# Designing an antibody Fv against a DUF4351 domain-containing protein

The target is a DUF4351 domain-containing protein from Fimbriiglobus ruber.

Target sequence: MEMTESQVVNEWISRGEARGRLVGRRQSLLRLLTKRFSGAVPDEVVRFINEQESPEVLDHWFDAAVEVYTFPQFLAVLKM

Starting Fv, with heavy chain (HC) and light chain (LC) each numbered sequentially: VH: EVQLVQSGAEVKKPGESLKISCKGSGYTSKILDIHWVRQAPGQRLEWMGSIYEGINFSAYNQKFKDRFVFSLDTSVSTAYLQISSLKAEDTAVYYCAREDVAPMDYWGQGTTVTVSS VL: DIQMTQSPSSVSASVGDRVTITCSASQGVRKAVNWYQQKPGKAPKLLIYHSSSLQSGVPSRFSGSGSGTDFTLTISSLQPEDFATYYCQYGGNFPLTFGGGTKLEIK

In silico complex, binder last:
């Protein structure tokens, strides 16, 4: 399969957009946790969230962070 | 039926170490998220810390961060609390408790630790 | 860190009485308060979580309420098996903290 210069550029833009959406999801989740649970998110948990590459999993974690009542309850979801 | 079974009572001298086990059993015997709580004689419950298996994370009450280590061996569904350099003030009952849907909804029977010179 | 101030430290009551135990948080904790019962020589038992949710298997005479800083555990009609020590607990974020306990004794 041959790629034109336009196809190569479009692939780079699409990868940048996907990466931006991952970064945005991670930042939104971390901000939500800090606001809801009144404290800094532990560094280990920040790393765990930032290593997640699946936007679907990050969306699931965000929904859980909205639904749970406590930070420990949220942490229990992360083992899913 | 979920059960948390802890190791038996310990009588120790100051400066010694011990390791308390907390084994999960029952039809869902996974030990994923464990809280450690102690109770000195006649005193209130005191949260010592928690371990979260799925993210390899432990939270410690600052009071216990020095001499107390939580660990988990999922192959045998067992959580451990290791206490080093025992002091008389470590005399207490030590509980493990599981978090599932509700916080600390299942508790071990407790392990009595007596540290005396 | 959130401090939980529990009152009274003890209460004497008769079977059939309505009993209310209170817990005050040092700052707002929304609904992140749990309640436990402990009998002598036994592990604590979860009664109420997230301020007002009744744990499975706990009799409906137990109820919890409160939000923000002030929380209550109510036993609507005291039974002989309810004589125990009760603890509130902040569970919203680390560190988790327990109240000082309330010993419920027979009058």
């Amino acid at each position: 399969m041959e790629m034109t210069e336009s196809q190569v550029v479009n692939e780079w833009i699409s990868r940048g957009e996907a990466r931006g959406r991952l970064v945005g999801r991670r930042q939104s989740l971390l901000r939500l946790l800090t606001k809801r649970f009144s404290g800094a998110v532990p560094d280990e948990v920040v790393r765990f969230i930032n290593e997640q590459e699946s936007p679907e999993v990050l969306d699931h974690w965000f929904d859980a962070a909205v639904e749970v009542y406590t930070f420990p309850q949220f942490l229990a979801v992360l083992k899913m | 039926e979920v059960q948390l079974v802890q190791s038996g009572a310990e009588v120790k001298k100051p400066g010694e170490s011990l390791k308390i086990s907390c084994k999960g059993s029952g039809y869902t015997s996974k030990i994923l998220d464990i809280h450690w709580v102690r109770q000195a004689p006649g005193q209130r419950l005191e949260w010592m810390g928690s371990i979260y298996e799925g993210i390899n994370f432990s939270a410690y009450n600052q009071k216990f961060k020095d001499r107390f280590v939580f660990s988990l061996d999922t192959s045998v569904s067992t959580a451990y609390l290791q206490i080093s350099s025992l002091k008389a003030e470590d005399t207490a009952v030590y509980y493990c408790a599981r978090e599932d849907v509700a916080p600390m909804d299942y508790w071990g029977q407790g392990t009595t630790v007596t540290v005396s010179s | 860190d959130i401090q939980m101030t529990q009152s009274p430290s003890s209460v004497s009551a008769s079977v059939g009485d309505r009993v209310t135990i209170t817990c005050s948080a040092s700052q707002g904790v929304r609904k992140a308060v749990n309640w436990y019962q402990q009998k002598p020589g036994k592990a604590p038992k979860l009664l109420i979580y997230h301020s007002s949710s009744l744990q499975s298997g706990v009799p409906s005479r137990f109820s919890g309420s409160g939000s923000g800083t002030d929380f209550t555990l109510t036993i609507s009609s005291l039974q002989p098996e309810d004589f125990a020590t009760y603890y509130c607990q902040y569970g919203g974020n680390f560190p988790l903290t327990f109240g000082g306990g309330t010993k419920l004794e027979i009058k």

All structures and binding outcomes here are computed predictions, not measurements.

## Variant 1

Q: What happens when we change HC Asp33 to Tyr and HC Phe57 to Tyr?

A: The modelled interaction gets stronger, and this variant becomes the parent sequence. In CDR-H1, position 33 trades a salt bridge with target Lys79 for contact with Ala76. In CDR-H2, Tyr57 keeps the old ring's place against target Pro42, Glu44, Val45 and Leu75. LC Arg30 gains a hydrogen bond to the target's Arg36 backbone, while HC Leu32 and Ile55 lose some packing. The salt bridge appears dispensable, though neither tyrosine can be credited alone.

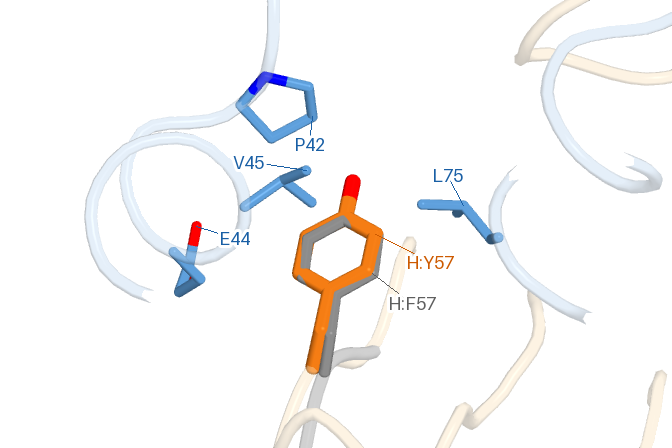
HC Phe57 to Tyr, with the old side chain gray, the new one orange, and target Pro42, Glu44, Val45 and Leu75 blue. Here and below, any dashes link polar atoms that lie close in one sampled model; the text follows the consensus of the predictions, so the two can differ.

## Variant 2

Q: What follows from changing HC Ile55 to Leu and LC His50 to Phe?

A: The modelled interaction gets weaker, so the parent sequence stays. HC Leu55 keeps target Phe48 and Leu78 and adds Leu75, while LC Phe50, in CDR-L2, keeps target Tyr69 and adds Gln73. However, HC Tyr33 shifts from target Ala76 to Pro72, and LC Arg30 loses its hydrogen bond. These disturbances may outweigh the added packing.

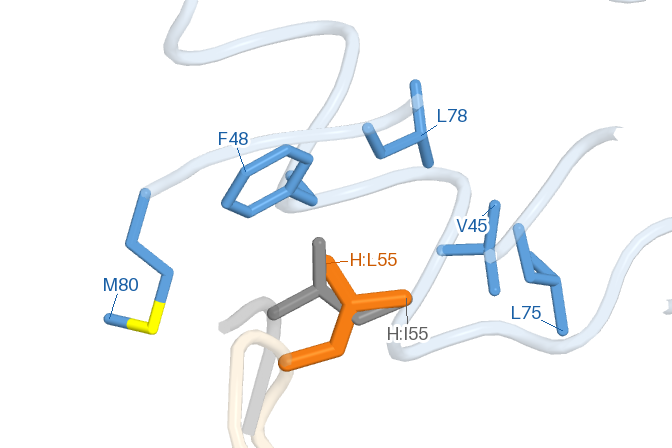
HC Ile55 to Leu, beside target Val45, Phe48, Leu75 and Leu78.

## Variant 3

Q: How does the design respond to HC Ile34 to Met with HC Val101 to Lys?

A: The modelled interaction strengthens, and both changes are kept. Neither position, in CDR-H1 and CDR-H3 respectively, touches the target consistently before or after. HC Ile55 regains contact with target Leu75, so the effect may be indirect, but the contacts do not show how it arises.

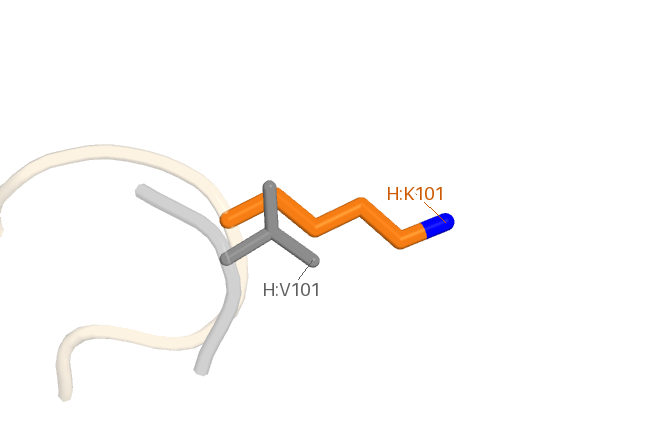
HC Val101 to Lys, with no target residue near enough to draw.

## Variant 4

Q: Suppose we change LC Ala32 to Val and LC Gly92 to Tyr. What then?

A: The modelled interaction gets much weaker, and the pair is dropped. In the parent sequence, Gly92 of CDR-L3 forms a main-chain hydrogen bond with the backbone of target Phe71, while Ala32 of CDR-L1 has no lasting target contact. The variant cannot be placed reliably, so crowding near that bond is only a possible explanation.

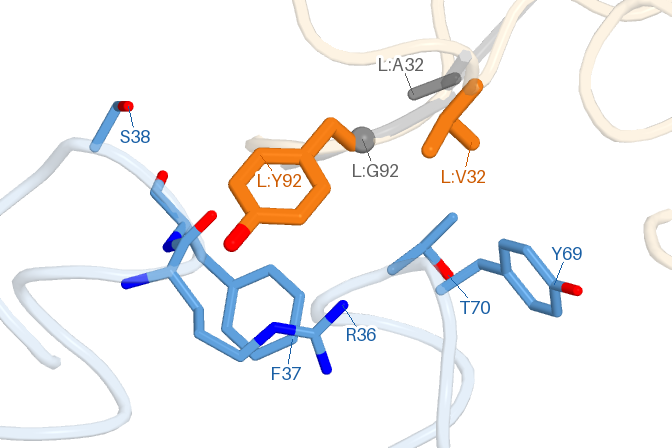
LC Gly92 to Tyr and Ala32 to Val, overlaid on the parent pose near target Arg36, Phe37, Ser38, Tyr69 and Thr70.

## Variant 5

Q: What do you expect from HC Glu99 to Gln and LC Gly92 to Ser?

A: The result is a weaker modelled interaction, and neither is kept. In CDR-H3, Gln99 still rests against target Gln73, and its amide adds a hydrogen bond to the Pro72 backbone. LC Ser92 preserves the main-chain bond to target Phe71. With nothing visibly lost, the contacts do not explain the decline.

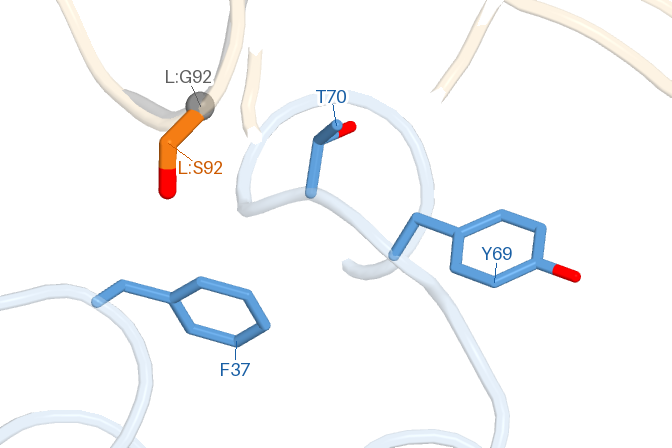
LC Gly92 to Ser, near target Phe37, Tyr69 and Thr70.

## Variant 6

Q: And if we change HC Glu99 to Asn and LC His50 to Asn?

A: The modelled interaction weakens sharply, leaving the parent sequence in place. The original side chains lie against target Gln73 and Tyr69, respectively. Asparagine is shorter than glutamate and lacks histidine's ring, so it may serve those contacts poorly, but there is no trustworthy structure to check.

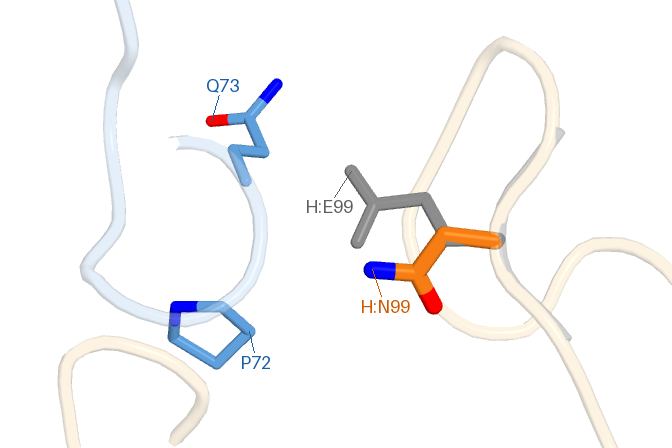
HC Glu99 to Asn, overlaid on the parent pose near target Pro72 and Gln73.

## Variant 7

Q: Within CDR-L3, what comes of LC Gly91 to Asp and LC Phe94 to Tyr?

A: The modelled interaction gets weaker, and both are set aside. LC Gly91 only grazes target Thr70 and Pro72, whereas Asp settles against Thr70. LC Phe94 meets target Phe71, Pro72 and Leu75, but Tyr loses Leu75. A hydroxyl may suit this nonpolar patch poorly, although the new charge could also be responsible.

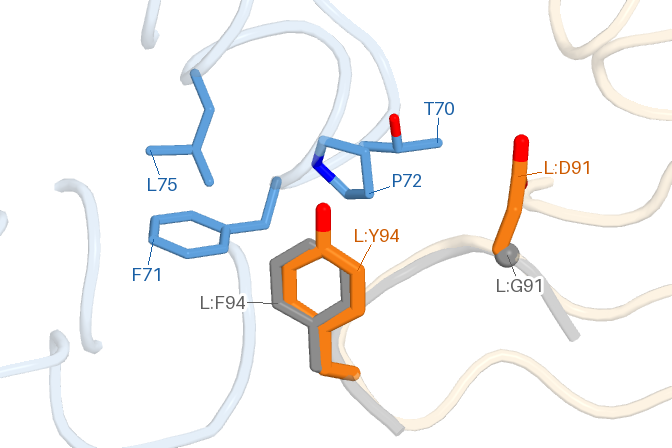
LC Phe94 to Tyr and Gly91 to Asp, with target Thr70, Phe71, Pro72 and Leu75.

## Variant 8

Q: Which way do HC Gly54 to Val and LC Lys31 to Arg take the design?

A: Toward a stronger modelled interaction, and both enter the parent sequence. In CDR-H2, glycine only brushes target Phe48 and Lys79, while valine supplies a branched nonpolar side chain that sits against both. HC Ile55 now also reaches target Glu44 and Val45, and HC Tyr52 hydrogen-bonds to the target's Pro72 backbone. LC position 31 has no persistent target contact either way. A better seated CDR-H2 is a plausible cause, though valine is not tested alone.

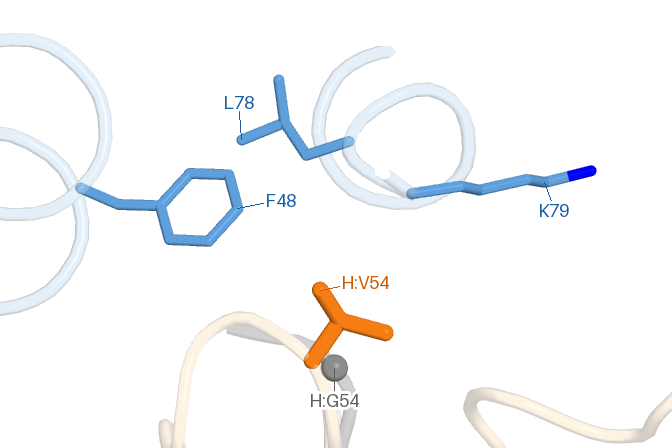
HC Gly54 to Val, beside target Phe48, Leu78 and Lys79.

## Variant 9

Q: What is the effect of HC Ile31 to Leu with LC Ala32 to Gly?

A: The modelled interaction becomes far weaker, so neither carries forward. The original residues, in CDR-H1 and CDR-L1, make no regular contact with the target, yet the variant has no dependable placement. Contacts cannot explain this; perhaps one or both residues support loop shape.

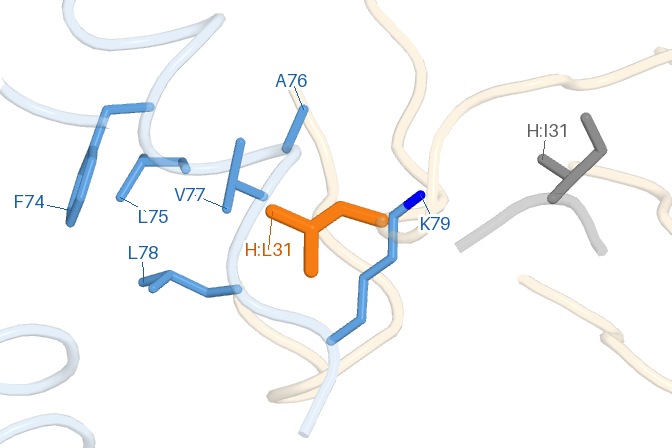
HC Ile31 to Leu, overlaid on the parent pose near target Phe74 through Lys79.

## Variant 10

Q: What happens with HC Tyr52 to Leu and LC Arg30 to Thr?

A: A much weaker modelled interaction results, and the parent sequence stands. HC Leu52 still touches target Leu75 but has no hydroxyl to bond with the Pro72 backbone. In CDR-L1, Arg30 hydrogen-bonds to the backbone of target Lys35 and Arg36, and the shorter Thr loses that hold. LC Arg31 picks up target Tyr69, but HC Ile55 and Pro103 lose packing. The missing hydrogen bonds probably matter, in unknown proportions.

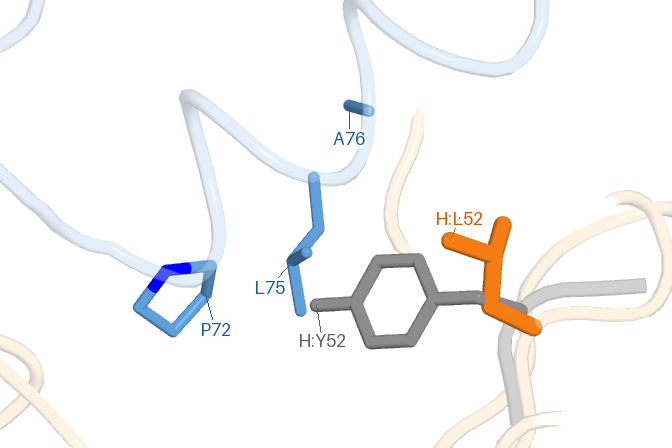
HC Tyr52 to Leu, with target Pro72, Leu75 and Ala76.

## Variant 11

Q: How about HC Ile55 to Tyr together with LC Arg30 to Ser?

A: The modelled interaction weakens, and the variant is discarded. HC Tyr55 keeps isoleucine's nonpolar partners and bonds to the target's Leu75 backbone, but loses Glu44. LC Ser30 lacks arginine's hydrogen bonds, HC Tyr52 loses its bond to target Pro72, and HC Pro103 and LC Tyr49 lose packing. The new bond apparently does not compensate.

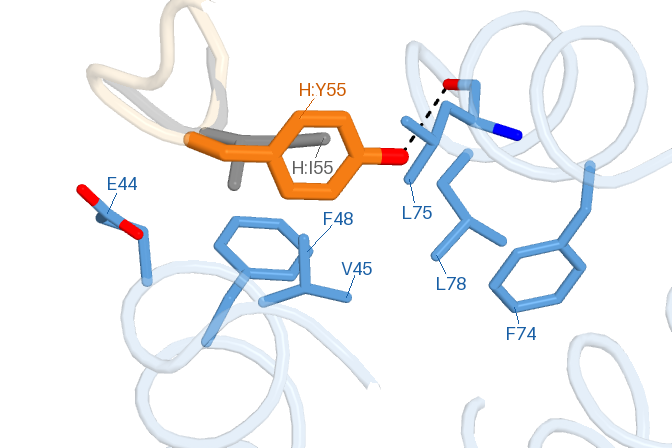
HC Ile55 to Tyr, among target Glu44, Val45, Phe48, Leu75 and Leu78.

## Variant 12

Q: What if we change HC Tyr33 to Met and HC Ile55 to Pro?

A: The modelled interaction is about the same, and the parent sequence is retained. HC Met33 leaves target Ala76. HC Pro55 gives up target Glu44 and Val45 but holds Phe48, Leu75 and Leu78, and HC Val54 also reaches that Leu78. Hydrogen bonds to target Pro72 and Lys35 disappear, so neither seems essential; continued coverage of the hydrophobic patch may cushion their loss.

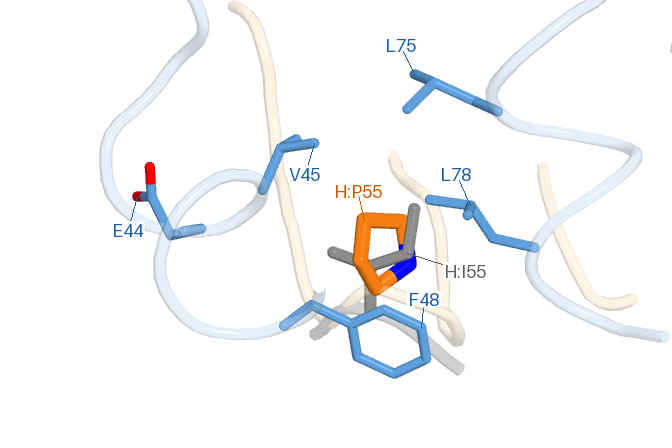
HC Ile55 to Pro, among target Glu44, Val45, Phe48, Leu75 and Leu78.

## Variant 13

Q: Where do HC Tyr33 to Arg and HC Val54 to Leu lead?

A: To a far weaker modelled interaction, so both are dropped. HC Arg33 still meets target Ala76, but HC Leu54 keeps only target Lys79 and loses Phe48. HC Tyr52 loses its hydrogen bond, and HC Leu32 parts from target Lys79. Leucine may fit less well than compact valine, and a positive charge may be unwelcome where aspartate once paired with that lysine.

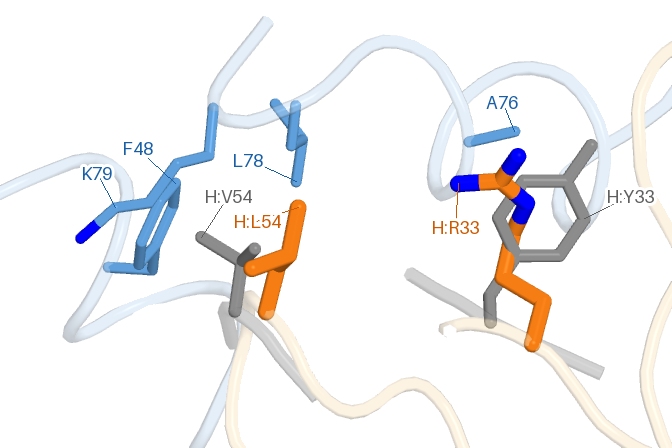
HC Val54 to Leu and Tyr33 to Arg, with target Phe48, Ala76, Leu78 and Lys79.

## Variant 14

Q: What do HC Tyr52 to Arg and LC Tyr49 to Phe do?

A: They make the modelled interaction much weaker and are not kept. In the parent sequence, HC Tyr52 engages target Pro72 and Leu75, and the framework residue LC Tyr49 leans on target Tyr69. The variant's position is uncertain. Replacing a ring with a charge beside a leucine could be costly, but the lost LC hydroxyl may also contribute.

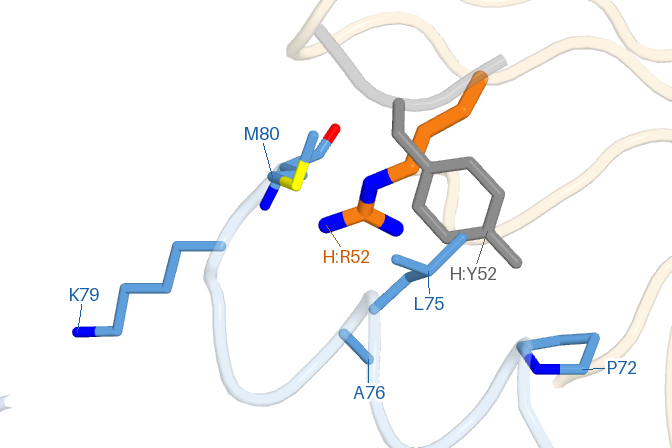
HC Tyr52 to Arg, near target Pro72, Leu75, Ala76 and Lys79.

## Variant 15

Q: How does HC Tyr33 to Lys fare alongside LC Gly92 to Leu?

A: The modelled interaction weakens greatly, and the parent sequence remains. Without a reliable complex, we cannot follow the old contacts with target Ala76 and Phe71. Positive charge at HC 33 and bulk at LC 92 are both suspects, echoing variants 13 and 4.

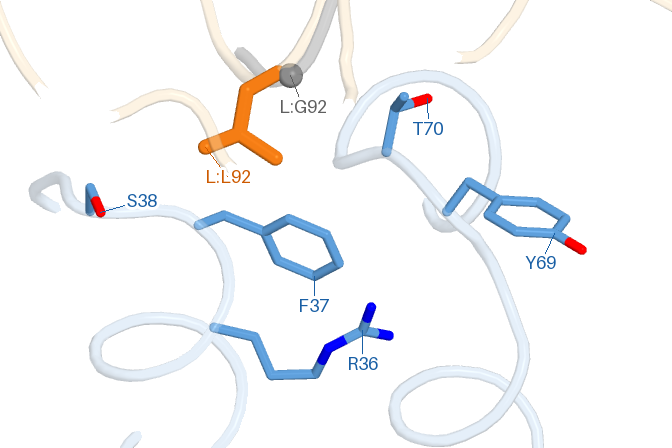
LC Gly92 to Leu, near target Arg36, Phe37, Ser38, Tyr69 and Thr70.

## Variant 16

Q: What results from LC Gly92 to Gln and LC Phe94 to Tyr?

A: The modelled interaction gets much weaker, and neither change is adopted. LC Gln92 keeps the main-chain bond, touches target Phe37 and hydrogen-bonds to Ser38. However, LC Tyr94 loses target Phe71 and Leu75, and HC Ile55 loses target Glu44, Val45 and Leu75. The local gains seem to come at the expense of packing across both chains.

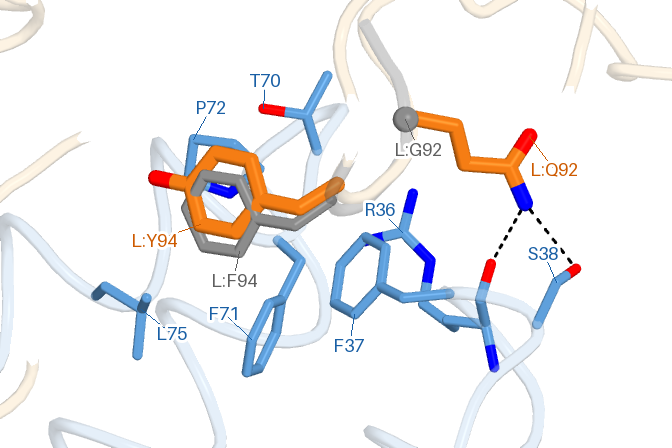
LC Gly92 to Gln and Phe94 to Tyr, with target Phe37, Ser38, Phe71, Pro72 and Leu75.

## What the target wants

The best design overall is variant 8: VH: EVQLVQSGAEVKKPGESLKISCKGSGYTSKILYMHWVRQAPGQRLEWMGSIYEVINYSAYNQKFKDRFVFSLDTSVSTAYLQISSLKAEDTAVYYCAREDKAPMDYWGQGTTVTVSS VL: DIQMTQSPSSVSASVGDRVTITCSASQGVRRAVNWYQQKPGKAPKLLIYHSSSLQSGVPSRFSGSGSGTDFTLTISSLQPEDFATYYCQYGGNFPLTFGGGTKLEIK

It carries HC Asp33 to Tyr, Ile34 to Met, Gly54 to Val, Phe57 to Tyr and Val101 to Lys, plus LC Lys31 to Arg. Its modelled interaction is much stronger than the starting design's, and its interface is predicted with moderate confidence.

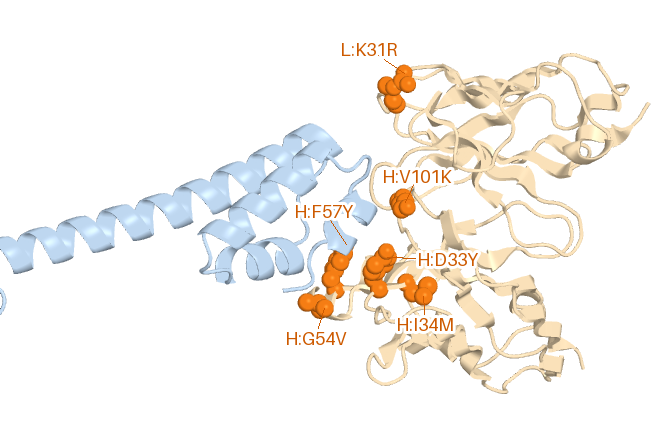
The final complex, with the target pale blue, the binder pale orange, and side chains that differ from the start as orange spheres.

Because changes come in pairs, preferences at single positions are inferences. The predictions favor nonpolar coverage of target Phe48, Leu75 and Leu78 by compact side chains: Val at HC 54 and Ile at HC 55, where Pro is tolerated in one pairing. Around them, they favor aromatic rings: HC Tyr52 at target Pro72 and Leu75, HC Tyr57 at target Pro42, Glu44 and Leu75, and LC Phe94 at target Phe71, Pro72 and Leu75. They also favor an uncharged HC 33, LC His50 against target Tyr69, the long LC Arg30 reaching the target's backbone around Arg36, and glycine at LC 92 bonding to target Phe71.

The predictions disfavor variants with any side chain at LC 92, Tyr at LC 94, a short residue at LC 30, positive charge at HC 33 or loss of the ring at HC 52. They also suggest caution in replacing LC Ala32 or HC Glu99, and in gaining a local contact at the cost of the surrounding interface.